User: The target is killer suppression protein HigA, from Burkholderiales.

Target sequence: MGLEVAFRSKELRSTCESPAKAKRELGEGAAAALRRYLADLEAAETVAELVEMGLDFENCGSKVGLIRFGLSEGRHLYCEVNHQHVPMSGEAVDWSKVSRLKVIHIGGDL

Starting antibody Fv, with heavy (HC) and light (LC) chains each numbered sequentially: VH: QVQLVQSGAEVKKPGASVKVSCKAFGYTFTKYLMHWVRQAPGQGLEWVGWIKIHRGRTNYAQKFQGRVTMTRDTSISTAYMELSRLRSDDTAVYYCARHSLKEPHKFIWGQGTMVTVSS VL: DIQMTQSPSSVSASVGDRVTIACRASESIGNYLNWYQQRPGKAPQLLIYAASKLESGVPSRFSGSGSGTDFTLTINSLQPEDFATYYCQQGLRYNLTFGGGTKLEIK

Folding the sequences together gives this model.
């Protein structure tokens, strides 16, 4: 019923699904932030709902539909739109039609 | 200043319903979610549910599923919680509490509404 | 749901005492832990947020510490107005959960 979250790799899925692994790899603060963001994503039907509630994320200019959420100490959760075609309204992503995301990176910039 | 003002005390008989209001002041009502939390006399705090104000989406604690309805009227910046088929153990002070995704640690509480359910 | 276990359930203390209250979460919640003070007949008042940050207007005799699963509220040099009930609360998940409360009573 909520946003579908996929993972680029088994390693990323494991970090997102295992609190112990996340804590070991990211530390307590970033691991808690990661779990908070994943809970937010799962509770929303679309990314527009998150925007309406004031959740801060950055559009990454390098790719349409690539966004990131700040964790701590310069680390981010990177997600991309996971639809066959990125929904658009003019030149901007139509977040009201984005119901699928893919985690592609957790860590420093890039 | 940011403030939540709740409706006055209610006395109800078992089997009735109650609707508590929570009027918001001093902020953009639609950009937040509202929790409802209750406290029976002499007891701790118990989460009832939340409503995301903009679209009216709700999530209720399992204990209250089927008996609680949370709504809002954005034209008057007011959230509502309705609890039906009241029982004596629903006697409690009911609080609304504002919550933000941007400041997830901070909550703003209403003054509380006493609901007494007695025969 | 994240279970919050608070101890002790009550404590008797004198003005000037140092009091420590513990809160444990059933899973790591990072610093998403708040402390509230509740006086009889009043709404809970935010005392400490993000585990250790004092809310505006809260006296420096209050302090919070901890991260992950184990948290502590400390009141140094207890004052008459500090006799109240204290609750911890996790805010990591939207289905909020609270500790059972600690009633601080005058000895």
């Amino acid at each position: 019923m909520g946003l579908e979250v996929a993972f680029r790799s088994k390693e990323l899925r494991s970090t997102c699904e295992s609190p112990a692994k996340a804590k070991r790899e990211l530390g307590e603060g970033a691991a808690a932030a990661l779990r908070r963001y994943l809970a937010d994503l799962e509770a929303a039907e679309t990314v527009a709902e998150l925007v309406e509630m004031g959740l801060d994320f950055e559009n990454c200019g390098s790719k349409v539909g690539l966004i990131r959420f700040g964790l701590s100490e310069g680390r981010h959760l990177y997600c991309e739109v996971n639809h066959q075609h990125v929904p658009m309204s003019g030149e901007a992503v139509d977040w009201s039609k984005v119901s699928r995301l893919k985690v592609i990176h957790i860590g420093g910039d890039l | 200043q940011v403030q939540l003002v709740q409706s006055g005390a209610e006395v109800k008989k078992p089997g009735a319903s109650v609707k508590v209001s929570c009027k918001a002041f001093g902020y953009t009502f639609t950009k937040y979610l509202m929790h409802w939390v209750r406290q029976a006399p002499g007891q701790g705090l118990e989460w009832v549910g939340w409503i995301k104000i903009h679209r009216g989406r709700t999530n209720y604690a399992q204990k209250f599923q089927g008996r609680v309805t949370m709504t809002r009227d954005t034209s008057i910046s007011t959230a509502y919680m309705e609890l039906s088929r009241l029982r004596s153990d629903d006697t409690a002070v009911y609080y609304c509490a504002r919550h933000s995704l941007k400041e997830p640690h901070k909550f703003i509480w209403g003054q509380g509404t006493m609901v007494t359910v007695s025969s | 749901d994240i279970q919050m276990t608070q101890s002790p359930s009550s404590v008797s203390a004198s003005v000037g005492d140092r009091v420590t209250i513990a809160c444990r979460a059933s899973e790591s919640i990072g610093n998403y832990l708040n402390w509230y003070q509740q006086r009889p007949g009043k709404a809970p008042q935010l005392l400490i947020y993000a585990a250790s940050k004092l809310e505006s207007g809260v006296p420096s005799r209050f302090s919070g510490s901890g991260s992950g699963t184990d948290f502590t509220l400390t009141i140094n040099s207890l004052q008459p107005e500090d006799f109240a009930t204290y609750y911890c609360q996790q805010g990591l998940r939207y289905n909020l959960t609270f500790g059972g409360g600690t009633k601080l009573e005058i000895k």

Model: All structures and outcomes here are computed predictions, untested by experiment.

User: The starting design, our first template, has no reliable pose to read contacts from. What's the binding verdict on HC K31Y + HC L33I + LC L92E?

Model: Unfavorable: weaker predicted binding. The variant has no reliable pose either, so contacts cannot explain the drop.

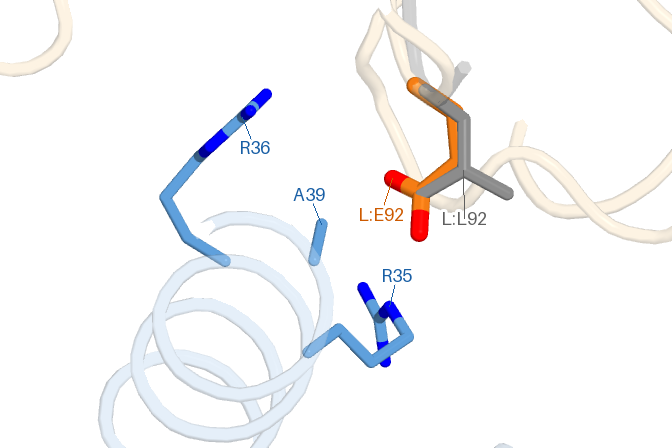
LC L92E near target R35, R36 and A39, with the old binder overlaid on the new pose (old side chain gray, new orange, target blue). These views use one predicted model apiece and draw its polar contacts as dashes; the discussion ignores those that don't recur across predictions.

User: Tell me whether HC R57K gains or loses affinity.

Model: Neither; predicted affinity is about unchanged, and the template stays. Lysine keeps the positive charge in CDR-H2, but its contacts are uncertain.

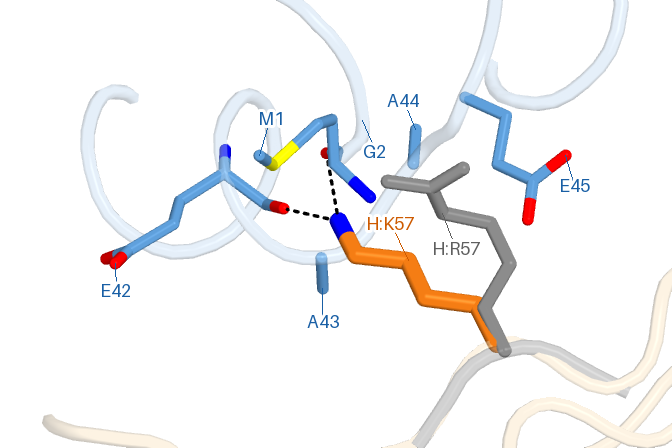
HC R57K near target E42, A43 and E45, with the old binder overlaid on the new pose.

User: Rate HC R57N as positive, negative or null for affinity.

Model: Negative, by prediction. Since lysine is tolerated, length or positive charge may matter here, though there is no dependable pose to confirm it.

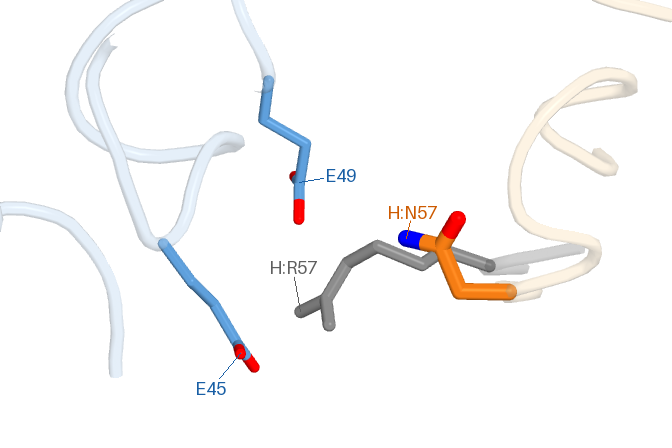
HC R57N near target E45 and E49.

User: What verdict would you give LC R93L, in CDR-L3, where the arginine's contacts are also unknown?

Model: Favorable; predicted binding goes up sharply, and this becomes the template. The complex now has a credible pose, with LC L93 against target R35. Leucine probably removes repulsion between two arginines while offering a nonpolar surface to the stem of target R35.

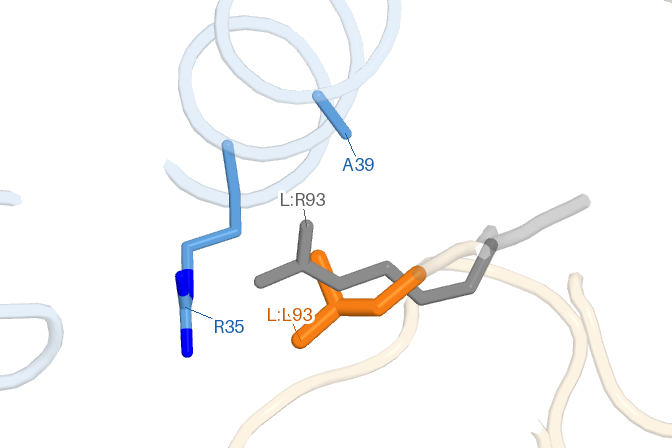
LC R93L near target R35 and A39.

User: LC Y94 hydrogen-bonds to target R36 and D40 and rests against R36, A39 and A43. Will the target be bound less tightly after LC Y94R?

Model: Yes, far less tightly, as modelled. The pose changes, leaving LC R94 touching target A39, with a backbone hydrogen bond to D40. Arginine likely cannot replace a ring that both covers alanines and bonds to oppositely charged residues.

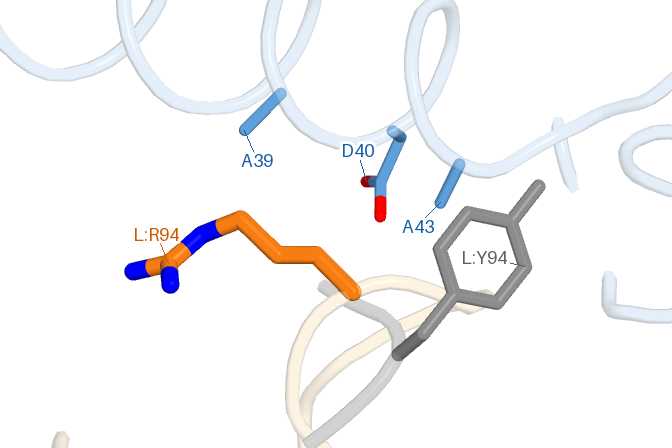
LC Y94R near target A39, D40 and A43, with the old binder overlaid on the new pose.

User: HC R57 bonds to the target backbone at E42 and A43 and touches E45. In CDR-H3, HC L101 meets target D40 and M53, and HC K102 meets target G54. What's the verdict on HC R57N + HC L101T + HC K102D?

Model: Unfavorable: weaker predicted binding. HC N57 only grazes target E45, and the other two lose steady contact. LC L92 and LC Y94 also lose their hydrogen bonds to target R36. The shorter side chains probably fall out of reach, though no single swap can be blamed.

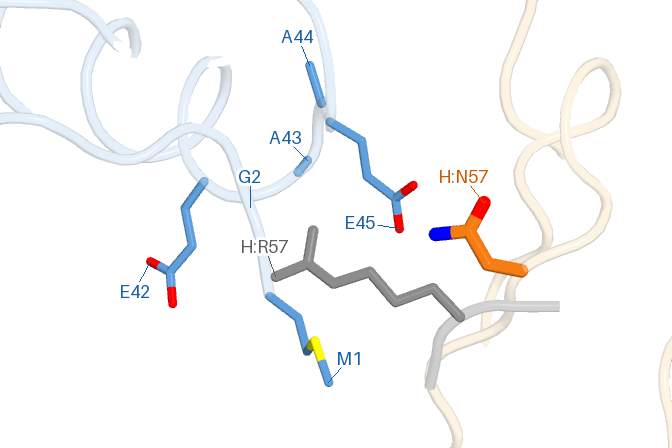
HC R57N near target E42, A43 and E45.

User: HC K52 forms a salt bridge with target E49, bonds to the A43 backbone and touches M53. LC Y32 lies against target R36. Does HC K52L + HC R57Y + LC Y32D gain or lose affinity?

Model: It loses predicted affinity. In an altered pose, HC L52 touches target A39 and E42, HC Y57 touches target E42, and LC D32 has no lasting partner. Removing two positive charges from an acidic patch may contribute.

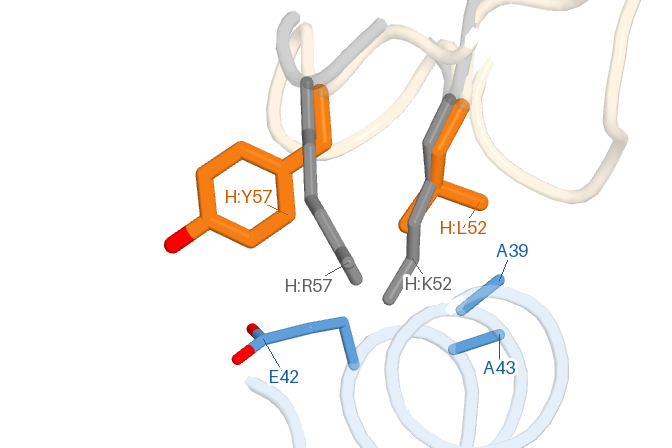
HC K52L + HC R57Y near target A39, E42 and A43, with the old binder overlaid on the new pose.

User: LC I29 grazes target A32, while LC Y32 and LC L93 lean on target R36 and R35, respectively. Rate LC I29T + LC Y32S + LC L93M for affinity.

Model: Strongly negative, by prediction. The binder sits differently: LC T29 loses contact, LC S32 bonds to the target G54 backbone, and LC M93 moves to target A43, A44, L50 and M53, with a backbone bond to D40. These contacts apparently cannot make up for the original packing.

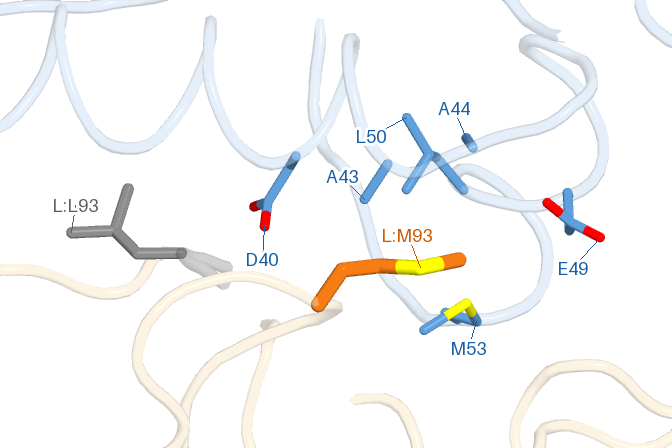
LC L93M near target D40, A43, L50 and M53, with the old binder overlaid on the new pose.

User: What verdict would you give LC L93S alone, at that contact with target R35?

Model: Unfavorable; computed binding goes down. Serine makes no stable contact, and some HC packing is lost too. This suggests that leucine contributes nonpolar bulk, beyond simply removing arginine's charge.

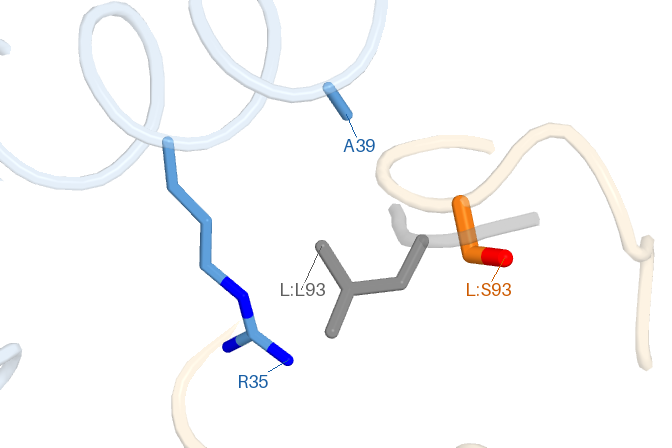
LC L93S near target R35 and A39.

User: LC G30, in CDR-L1, only brushes target A32. Will the target be bound less tightly after LC G30L?

Model: No, much more tightly in the prediction, making this the template. LC L30 packs against target A32, plausibly filling space beside the helix that glycine leaves empty. HC contacts also rearrange: some packing goes, while HC N59 gains a hydrogen bond to target E42.

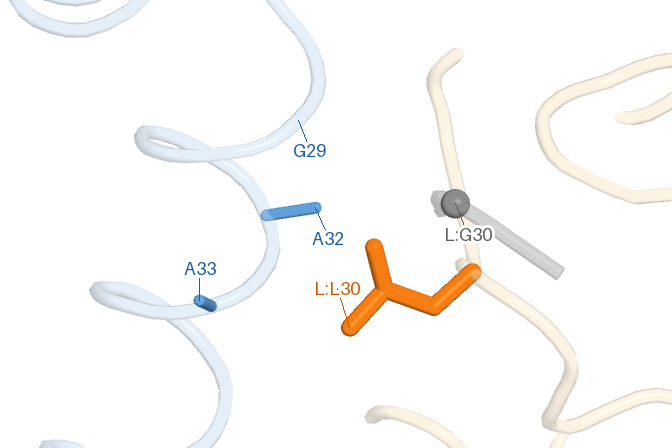
LC G30L near target G29, A32 and A33.

User: LC Y32 still lies against target R36. What's the binding verdict on LC Y32F?

Model: Indifferent: no real predicted change, so tyrosine stays. Phenylalanine keeps the same contact, suggesting that the ring matters more than the hydroxyl.

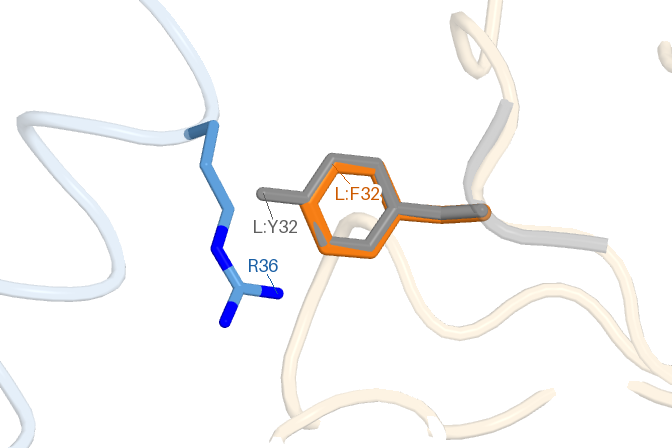
LC Y32F beside target R36.

User: LC Y94 retains its bonds to target R36 and D40 and its packing. Tell me whether LC Y94R gains or loses affinity on this template.

Model: It loses a great deal of predicted affinity, and no trustworthy pose remains. The added packing from LC L30 apparently cannot compensate for losing this tyrosine.

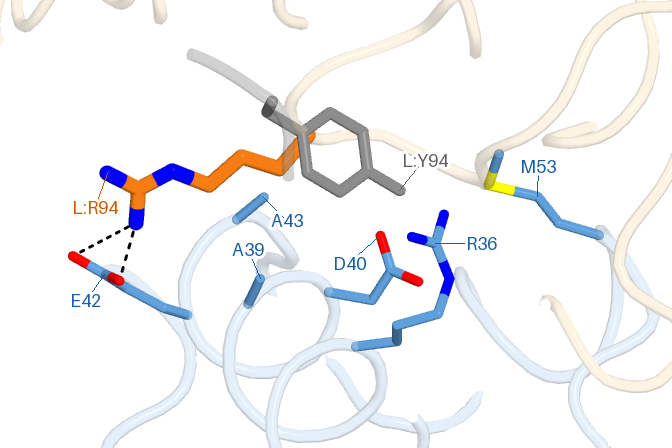
LC Y94R near target R36, A39, D40 and A43.

User: HC R57 now touches target M1 and G2, bonds to the backbone of E42, A43 and A44, and forms a salt bridge with E45. Rate HC R57T for affinity.

Model: Negative, as computed. HC T57 keeps only target M1, and HC K52 loses its bond to target A43. Like asparagine, threonine is short and neutral, and probably cannot reach those backbone oxygens.

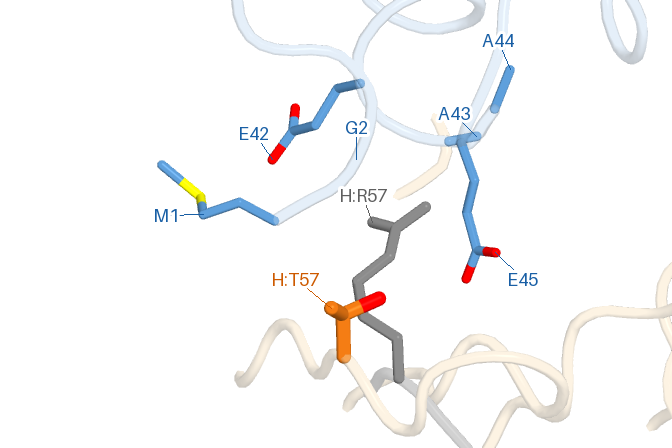
HC R57T near target M1, E42, A43, A44 and E45.

User: HC R55, like HC R57, forms a salt bridge with target E45, while HC K106 has no steady contact. What verdict would you give HC R55L + HC R57K + HC K106E?

Model: Favorable; predicted binding goes up, and all three swaps enter the template. HC L55 packs against target E45 and makes a backbone hydrogen bond with it. HC K57 holds target M1 and the E42 backbone, while HC E106 makes no steady contact. HC W50 now meets target E42, and HC H54 hydrogen-bonds to target E45. CDR-H2 may fit better despite the lost salt bridges, but the credit cannot be divided among the swaps.

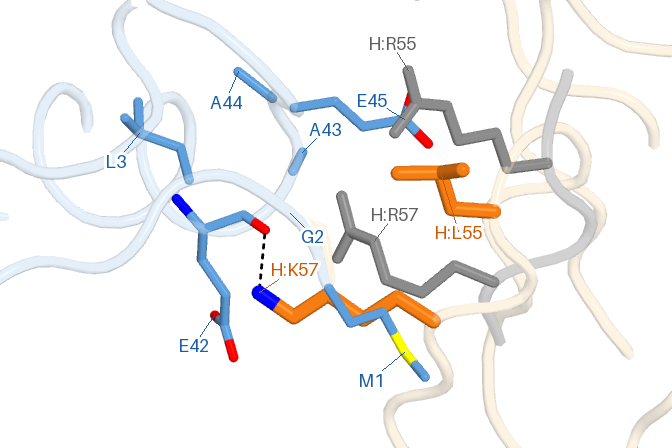
HC R55L + HC R57K near target M1, E42 and E45.

User: HC K52 engages target A43, E45 and E49, HC N59 bonds to target E42, and LC E27 forms a salt bridge with target R35. Will the target be bound less tightly after HC K52S + HC N59R + LC E27M?

Model: Yes, far less tightly, as modelled. HC S52 loses contact, HC R59 forms a salt bridge with target E42, and LC M27 touches target A32 and R35. HC W50 and HC H54 lose their contacts too. One new charge pair seemingly cannot offset two lost pairs and a loosened loop.

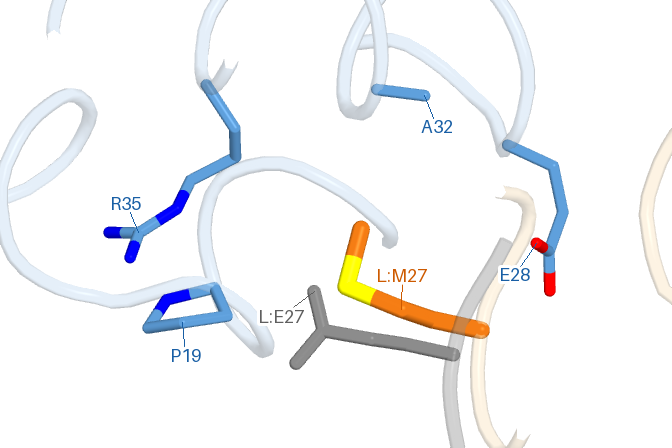
LC E27M near target A32 and R35.

User: With LC Y32 against target R36 as before, what's the verdict on LC Y32F in this template?

Model: Indifferent: predicted binding is again about level, and tyrosine stays. The ring still covers target R36, so the hydroxyl looks dispensable.

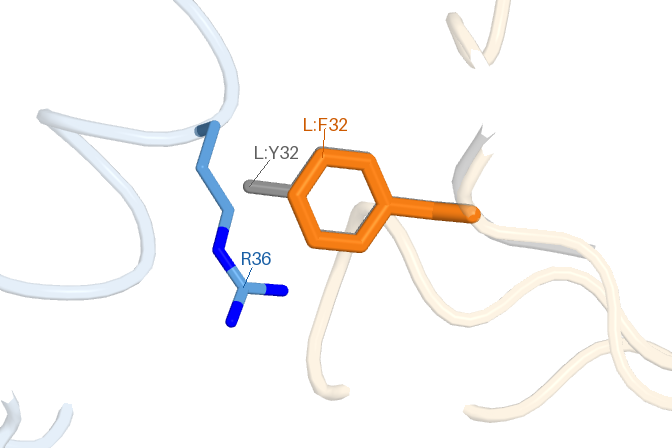
LC Y32F beside target R36.

User: HC K57 contacts target M1 and E42, LC L30 covers target A32, and LC L92 meets target R36 through packing and a backbone bond. Does HC K57V + LC L30Y + LC L92E gain or lose affinity?

Model: It loses heavily in predicted affinity, and the pose is too uncertain to show why. Lost reach, excess bulk and a charge in place of nonpolar packing are all possible causes.

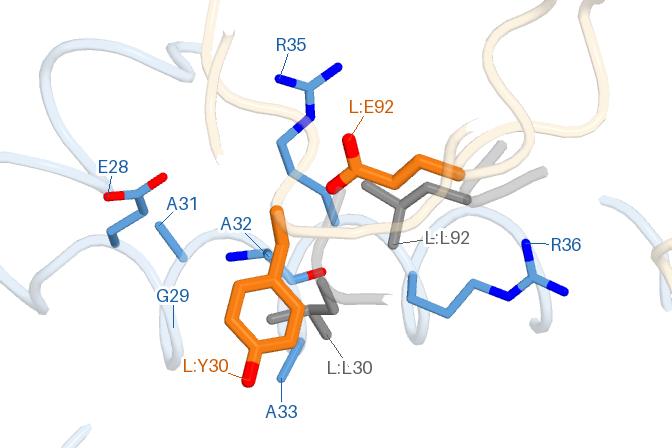
LC L30Y + LC L92E near target A32, R35 and R36.

User: HC H54 bonds to target E45, HC L101 rests on target A43 and M53, and HC K102 touches target E52. Rate HC H54G + HC L101V + HC K102R for affinity.

Model: Strongly negative, by prediction. HC G54 hardly reaches target E45, HC V101 keeps only target M53, and HC R102 still touches target E52. The lost hydrogen bond and reduced packing are plausible causes, though neither is isolated.

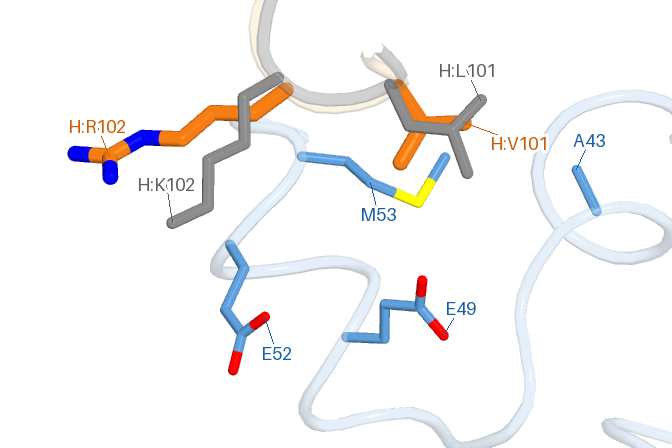
HC L101V + HC K102R near target A43, E52 and M53.

User: Which design is best overall?

Model: The template carrying LC R93L + LC G30L + HC R55L + HC R57K + HC K106E. It has a confidently modelled interface and is predicted to bind far better than the start.

Its sequence: VH: QVQLVQSGAEVKKPGASVKVSCKAFGYTFTKYLMHWVRQAPGQGLEWVGWIKIHLGKTNYAQKFQGRVTMTRDTSISTAYMELSRLRSDDTAVYYCARHSLKEPHEFIWGQGTMVTVSS VL: DIQMTQSPSSVSASVGDRVTIACRASESILNYLNWYQQRPGKAPQLLIYAASKLESGVPSRFSGSGSGTDFTLTINSLQPEDFATYYCQQGLLYNLTFGGGTKLEIK

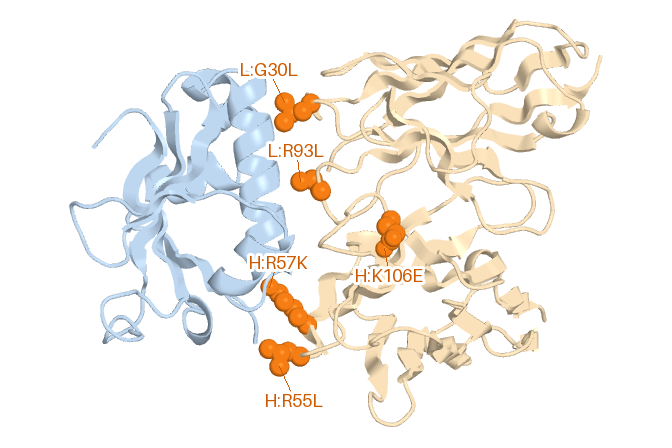
The whole final complex, with the target pale blue, the binder pale orange and side chains that differ from the start as orange spheres.

User: What does this target want from a binder?

Model: Along the target's helical face from A32 to A43, the predictions favor nonpolar and aromatic side chains. Single swaps give the clearest support to LC L30 against target A32, LC L93 against target R35, and LC Y94 bonding to target R36 and D40. Either tyrosine or phenylalanine serves at LC 32.

Around target E42, E45 and E49, they favor hydrogen-bond donors and well-placed positive charge, including a long, basic side chain at HC 57. Support for HC K52, HC H54, HC L55 and HC N59 comes only from contacts and combined swaps. The same holds for HC L101 on target A43 and M53, LC L92 on target R36, and LC E27 pairing with target R35.

The predictions disfavor arginine at LC 93 or LC 94, serine at LC 93, glycine at LC 30, and short, neutral side chains at HC 57.